# Nanobody substitutions against the ribonuclease P protein component

Target, the ribonuclease P protein component from Gammaproteobacteria: MCQSSFSKRKRLITPSQYSRVFGEPVKFYQPGFMVLCRKNTENTPRLGLAISKKKLRLAVDRNRIKRLARESFRTQLHGNSVDIVLLARNPIINMDNTQILKQLNWLWRKINQQEW

Starting nanobody, numbered sequentially along the chain: QVQLQESGGGLVQAGGSLRLSCAASGNFDIPDNMGWYRQAPGKERELVASITRGGSTNYADSVKGRFTISRDNAKNTVYLQMNSLKPEDTAVYYCAATNTDNPYLLLYYPGGIDYWGQGTQVTVSS

Folding the sequences together gives this model.
């Protein structure tokens, strides 16, 4: 289904998109993640990723986290007009997929509950 | 860990020039993004210039045309050539670096910057 795909329209791409979120974010936290969020006018949620090599040194681990983030975002967020930047935090290094998805799904749920 | 060491600050007359250097050392690869922030007394730290590993640059409007950022990846060093200096350029200049494939974090979110130098004072007299 097109609404479940991680299309170009559901990504943060441009400098101005990132600058806007970073300038005045609403923040949500989990042990392994932080999200910076800001209302948009696009009638779709959009996701950007900023995964530091300091938090995750191995590329395979960074790619795993990015895949889990994109997949859970696609399936859990549909109707909200919100831009989201996802950052990794230090405790993520030794988390398995179940722990990661639990935290990501909690964050998406908080975003869905927020008045935008 | 990565350590950042600035050098090249000092006192200079208005209209003069200075060249700042920041050497990165440690156990990590060359930082993906490096740059300079500055902080004047009583003001918030603000972006001056940034440069990616590939050489793409960004400048604050207040320094465009006067300052030039460059890097030497072989030496893990970033440089800031400061020309036509003004008293309002007086500040502590901080080297900054991040290791992320998202270059906008260093530009727009200093709270997410991985590494900071100790700072070097630049004073521009009238």
């Amino acid at each position: 289904m097109c609404q479940s795909s991680f299309s170009k329209r559901k990504r943060l791409i441009t400098p101005s998109q990132y600058s806007r979120v970073f300038g005045e974010p609403v923040k949500f936290y989990q042990p392994g993640f932080m999200v910076l969020c800001r209302k948009n006018t696009e009638n779709t949620p959009r996701l950007g990723l900023a995964i530091s090599k300091k938090k995750l040194r191995l590329a395979v681990d960074r790619n795993r986290i990015k895949r889990l983030a994109r997949e859970s975002f696609r399936t859990q967020l549909h109707g909200n007009s919100v831009d989201i930047v996802l950052l990794a935090r230090n405790p993520i290094i030794n988390m398995d997929n179940t722990q990661i998805l639990k935290q990501l799904n909690w964050l998406w749920r908080k975003i869905n509950q927020q008045e935008w | 860990q990565v350590q950042l060491q600035e050098s090249g600050g000092g006192l200079v007359q208005a209209g003069g020039s200075l060249r700042l250097s920041c050497a990165a050392s440690g156990n990590f690869d060359i930082p993906d993004n490096m740059g300079w922030y500055r902080q004047a007394p009583g003001k918030e730290r603000e972006l001056v210039a940034s440069i990616t590993r590939g050489g793409s640059t960004n400048y604050a409007d207040s320094v465009k045309g006067r300052f030039t950022i460059s890097r030497d990846n072989a030496k893990n060093t970033v440089y800031l050539q400061m020309n036509s200096l003004k008293p309002e350029d007086t500040a502590v200049y901080y080297c900054a670096a991040t290791n992320t494939d998202n270059p906008y974090l260093l530009l727009y979110y200093p709270g997410g910057i991985d590494y900071w130098g100790q700072g070097t004072q630049v004073t521009v007299s009238s």

All structures here are computer models, and every binding effect is predicted from them rather than measured.

## Round 1: L105V+Y108F

What does L105V+Y108F do in the binder's CDR3 loop?

Prediction: The pair ranks higher and becomes the working design. Phe108 keeps the tyrosine's contacts with target Pro15, Ser19 and Phe22 and adds Tyr18, so this helical patch may prefer a ring without a hydroxyl. Val105 still grazes target Phe22 and Ala50 but no longer reaches Leu87. Either substitution could be responsible.

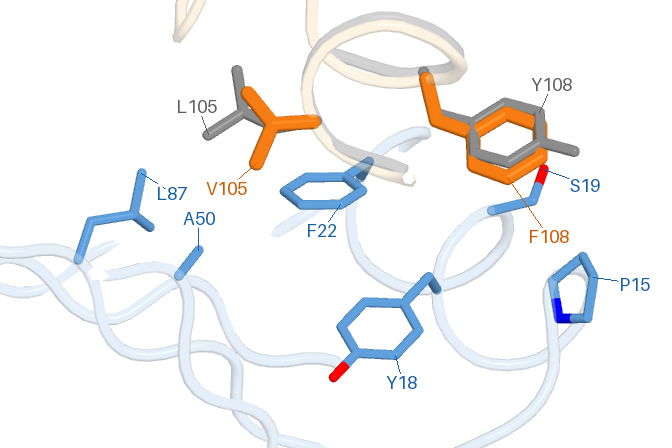
Y108F and L105V, with old side chains gray and new ones orange, beside target Pro15, Tyr18, Phe22 and Ala50 in blue. Each close-up shows one of several predicted models, with close polar atoms joined by dashes; some don't hold up in repeat predictions, and the text doesn't count them.

## Round 2: T100Q+D101E+L106I+G111P

How does CDR3 respond to T100Q+D101E+L106I+G111P?

Prediction: The set is expected to help and is carried forward. Gln100 rests against target Ala50, Ile51 and Ser52, a loop the shorter threonine only brushed. Glu101 preserves the salt bridge to target Lys66, while binder positions 106 and 111 make no lasting contact before or after. Glutamine's reach is a plausible cause, though it is not tested alone.

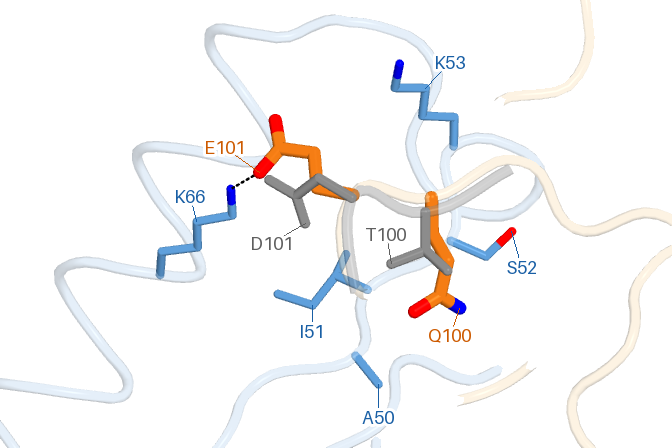
T100Q and D101E with target Ala50, Ile51, Ser52 and Lys66.

## Round 3: N99S+Y104L+V105F+Y109M

What follows from N99S+Y104L+V105F+Y109M?

Prediction: A large predicted loss leaves the working design unchanged. The variant cannot be placed reliably, so only the old contacts offer clues. Binder Asn99 hydrogen-bonds with target Ser52 and Lys53, Tyr104 covers target Thr14, Pro15 and Tyr18, and Tyr109 meets target Phe22, Leu36 and Leu87. Removing both rings may sacrifice broad packing surfaces.

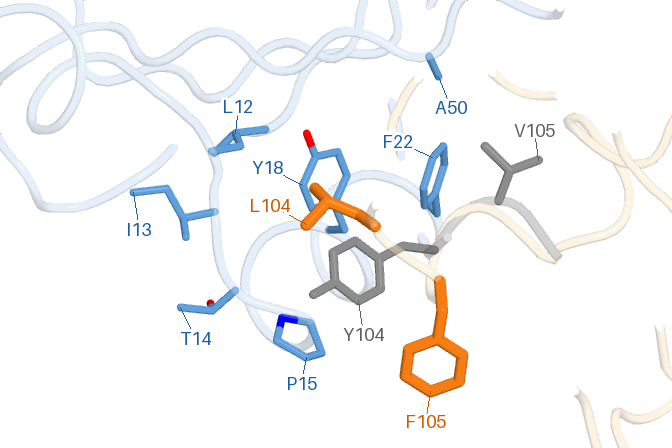
Y104L and V105F, overlaid on the earlier pose, near target Pro15, Tyr18 and Phe22.

## Round 4: N99D

Does a negative charge from N99D change the picture?

Prediction: The variant ranks lower and is dropped. Asp99 retains the packing and backbone-to-backbone hydrogen bond with target Lys53 but loses the bond to Ser52. An acid might seem suited to a neighbouring lysine, yet no salt bridge appears.

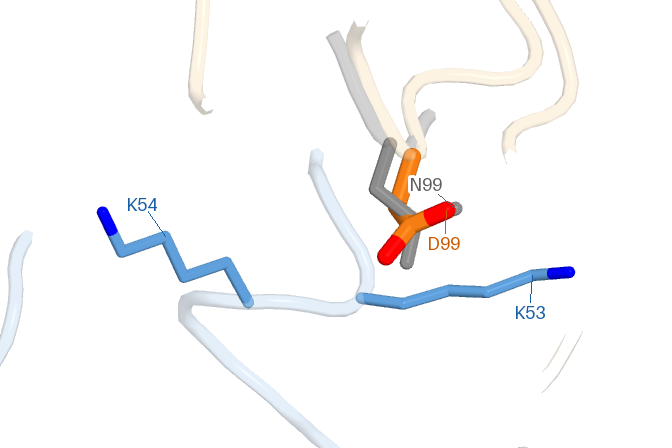
N99D beside target Lys53 and Lys54.

## Round 5: N102S

What happens when N102S shortens a polar CDR3 side chain?

Prediction: Predicted affinity falls sharply, so Asn102 stays. The asparagine hydrogen-bonds to target Tyr18 and the Leu49 backbone while nestling against Tyr18 and Ala50. Serine yields no dependable pose, perhaps because it is too short to link these parts of the target.

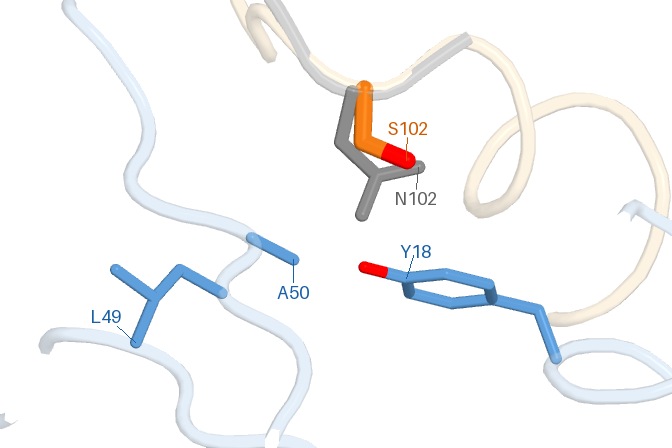
N102S with target Tyr18, Leu49 and Ala50.

## Round 6: N99L+V105L

How do the two leucines of N99L+V105L fare?

Prediction: They underperform badly in silico and are discarded. Leu99 keeps the backbone bond to target Lys53 and adds contact with Lys54, but loses the Ser52 bond, as aspartate did. Leu105 skims target Leu87, while binder Tyr109 loses its contact there. The pair may shift how the loop sits.

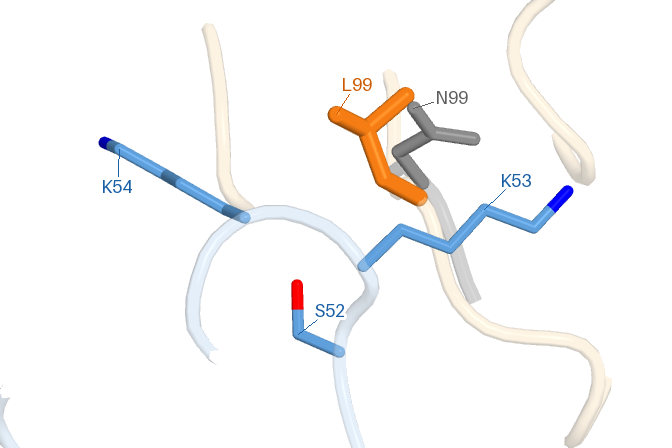
N99L alongside target Ser52, Lys53 and Lys54.

## Round 7: N27R+Y104L+F108I+Y115N

Where does N27R+Y104L+F108I+Y115N rank?

Prediction: It ranks far lower and is set aside. No trustworthy pose emerges. Binder Asn27, in CDR1, had no stable partner, but Tyr104 and Phe108 both lay against target Pro15 and Tyr18, and Tyr115 against target Lys54. Losing these aromatic faces probably matters, though their shares cannot be separated.

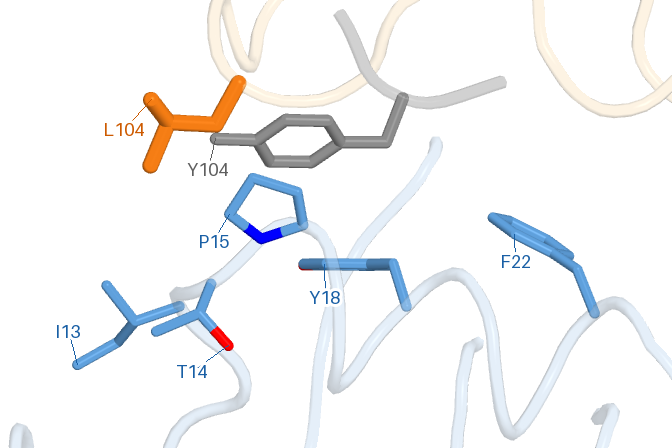
Y104L, overlaid on the earlier pose, near target Thr14, Pro15 and Tyr18.

## Round 8: E101D+V105L+F108Y+P111G

What if E101D+V105L+F108Y+P111G restores four starting residues?

Prediction: The reversal is expected to hurt greatly and is not adopted. Asp101 keeps the bridge to target Lys66 and gains hydrogen bonding with Ile51. However, Tyr108 loses target Tyr18, binder Gln100 loses its packing with target Ala50 and Ile51, and binder Asp114 gives up a backbone bond to target Lys54. The new bonding apparently cannot compensate.

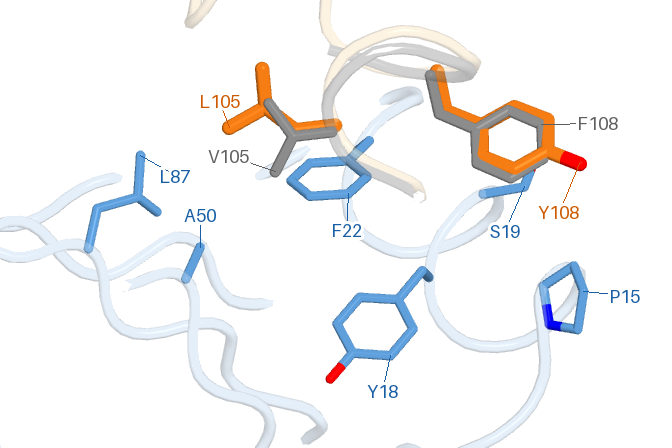
F108Y and V105L with target Tyr18, Phe22, Ala50 and Leu87.

## Round 9: N99T+N102T

What comes of trading asparagines for threonines in N99T+N102T?

Prediction: The predicted loss is large, and both asparagines remain. The variant's placement is uncertain. Short, branched threonine may be unable to reproduce the bonds from binder Asn102 to target Tyr18 and Leu49, and position 99 could add to the cost.

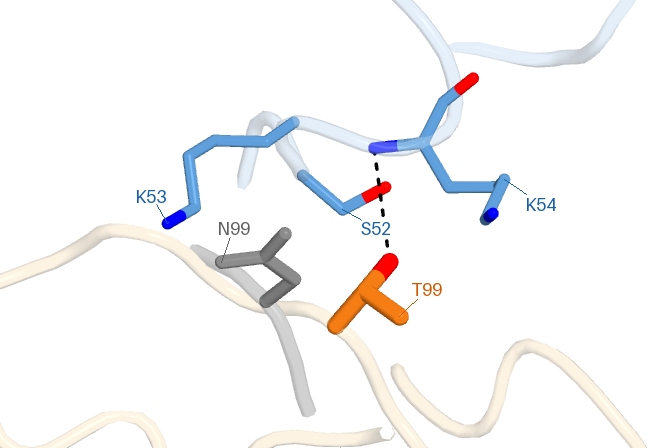
N99T near target Ser52, Lys53 and Lys54.

## Round 10: E101D+F108Y

How does the narrower reversal E101D+F108Y compare?

Prediction: It underperforms the working design in silico and is dropped. Asp101 bridges to both target Lys53 and Lys66, and binder Tyr109 gains target Met34. Yet Tyr108 again loses target Tyr18, and binder Gln100 loses target Ile51. The loss is smaller than in round 8, suggesting that binder Val105, Pro111 or both contribute.

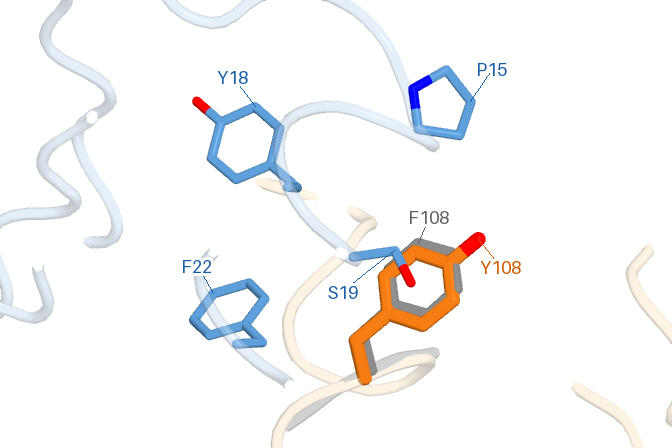
F108Y beside target Pro15, Tyr18, Ser19 and Phe22.

## Round 11: N99P+Y104T

What effect does N99P+Y104T have?

Prediction: Predicted affinity falls steeply, and neither substitution is kept. The model settles on no reliable arrangement. Proline lacks a backbone NH and could disturb pairing with target Lys53, while threonine offers target Pro15 and Tyr18 much less surface than tyrosine.

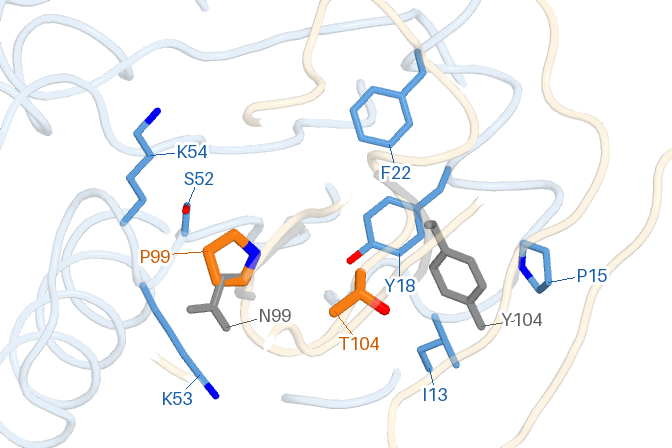
Y104T and N99P, overlaid on the earlier pose, near target Pro15, Tyr18, Ser52 and Lys53.

## Round 12: N99T+E101G+N102T+Y104K

How does the loop take N99T+E101G+N102T+Y104K?

Prediction: This variant ranks much lower, so the working design stands. Its contacts cannot be assigned. It repeats round 9's substitutions, which may suffice to explain the result, and also removes the acid facing target Lys66 and the ring covering target Pro15.

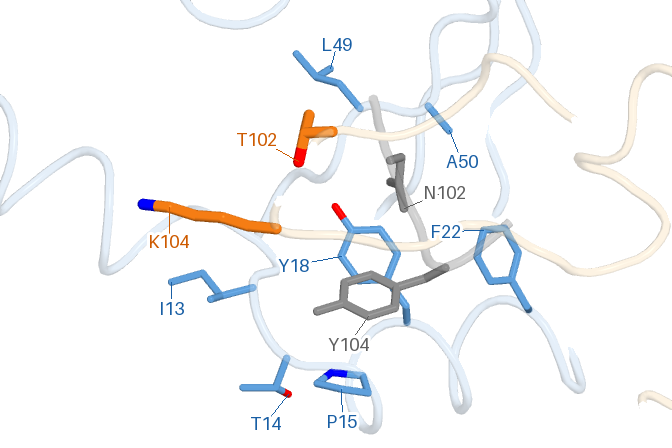
Y104K and N102T, overlaid on the earlier pose, near target Pro15, Tyr18, Leu49 and Ala50.

## Round 13: P31L

Does P31L in CDR1 make a difference?

Prediction: It outperforms the working design in silico and replaces it. Neither proline nor leucine touches the target consistently, although binder Tyr109 gains contact with target Met34. Removing proline may let the loops adjust, but direct contacts do not explain the gain.

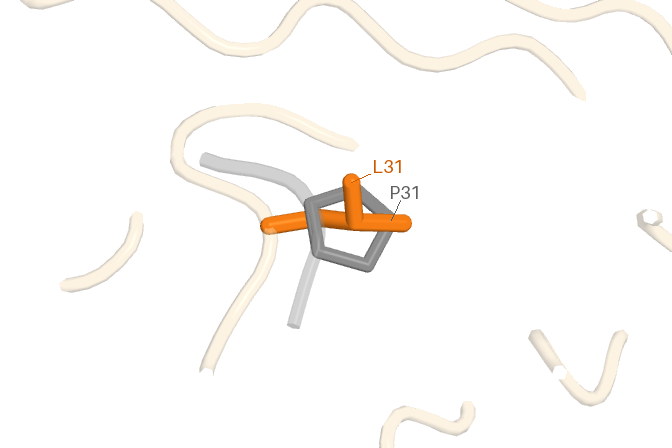
P31L, with no target residue close enough to be drawn.

## Round 14: F108Y+Y109D

What does F108Y+Y109D do at neighbouring CDR3 positions?

Prediction: The pair is expected to hurt severely and is rejected. No credible pose results. Binder Tyr109 had covered target Phe22, Met34, Leu36 and Leu87, a hydrophobic patch ill suited to a small, charged aspartate. Earlier designs hold a pose with Tyr108, making Y109D the likelier cause.

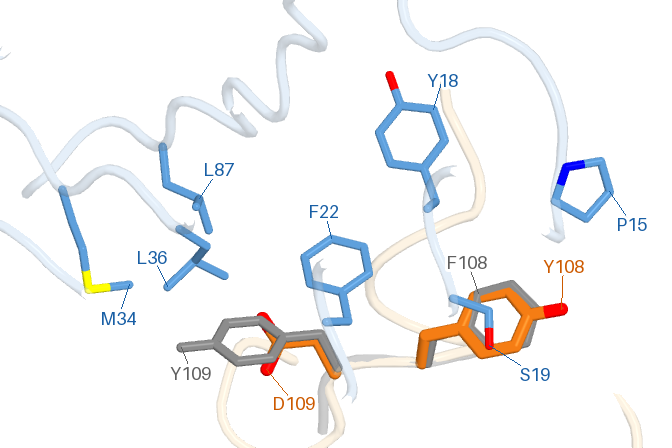
F108Y and Y109D, overlaid on the earlier pose, near target Phe22, Met34, Leu36 and Leu87.

## Round 15: N27G+D32L

How does CDR1 respond to N27G+D32L?

Prediction: The result is a large predicted loss, and the pair is not retained. Binder position 27 still has no lasting contact, while Leu32 merely brushes target Lys53, where aspartate formed a salt bridge. Binder Phe108 also loses target Tyr18. New bonds from binder Gln100 and Glu101 to target Ile51, and Glu101's contact with target Arg62, appear insufficient to compensate.

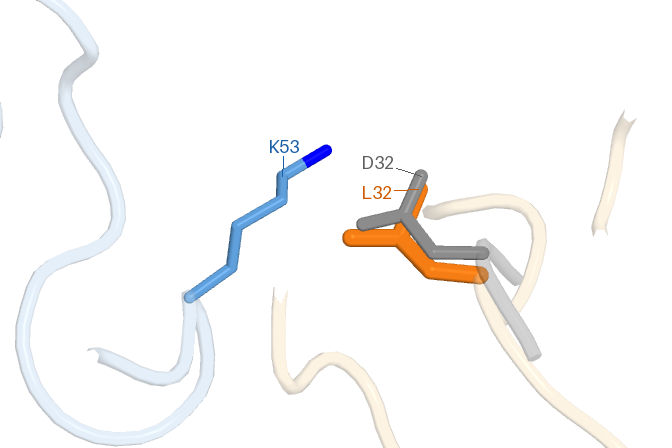
D32L beside target Lys53.

## Round 16: N27T+R53Y+N102D+Y104L

What happens when N27T+R53Y+N102D+Y104L alters all three CDRs?

Prediction: Predicted affinity falls heavily, and the working design is retained. Replacing binder Arg53 removes a positive charge near target Lys53, but the variant cannot be positioned with confidence. Any relief is probably outweighed by changing binder Asn102 and Tyr104, which both engaged target Tyr18.

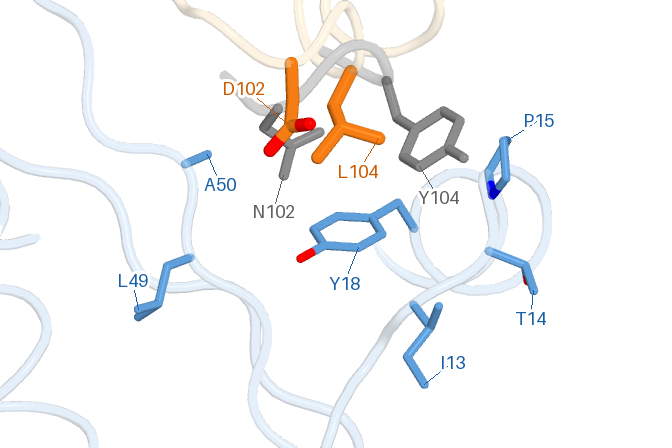
Y104L and N102D with target Pro15, Tyr18, Leu49 and Ala50.

## P31L+T100Q+D101E+L105V+L106I+Y108F+G111P

The best design combines rounds 1, 2 and 13. It ranks far higher than the start, and its interface is confidently predicted.

Final sequence: QVQLQESGGGLVQAGGSLRLSCAASGNFDILDNMGWYRQAPGKERELVASITRGGSTNYADSVKGRFTISRDNAKNTVYLQMNSLKPEDTAVYYCAATNQENPYVILFYPPGIDYWGQGTQVTVSS

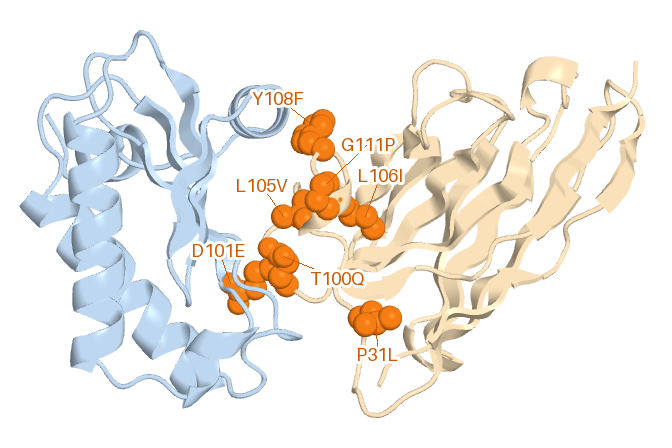
The whole final complex, with the target pale blue, the binder pale orange and side chains that differ from the start as orange spheres.

The predictions favor an interface carried mainly by CDR3. Aromatic rings at binder positions 104 and 108 cover the target helix around Pro15 and Tyr18, with phenylalanine apparently preferred at 108, while binder Tyr109 covers the adjoining hydrophobic patch. A compact Val105 and a long, polar Gln100 accompany the gains, though all these preferences come from combined substitutions.

Single substitutions support asparagine at binder positions 99 and 102, probably for hydrogen bonding, and leucine over proline at 31. The favored design also engages the target's lysines: acids at binder 32 and 101 pair with target Lys53 and Lys66, and binder Asp114 and Tyr115 lie against target Lys54.

The predictions argue against shortening binder Asn102, replacing the aromatic rings with smaller or charged side chains, or pursuing extra polar contacts at the expense of existing packing.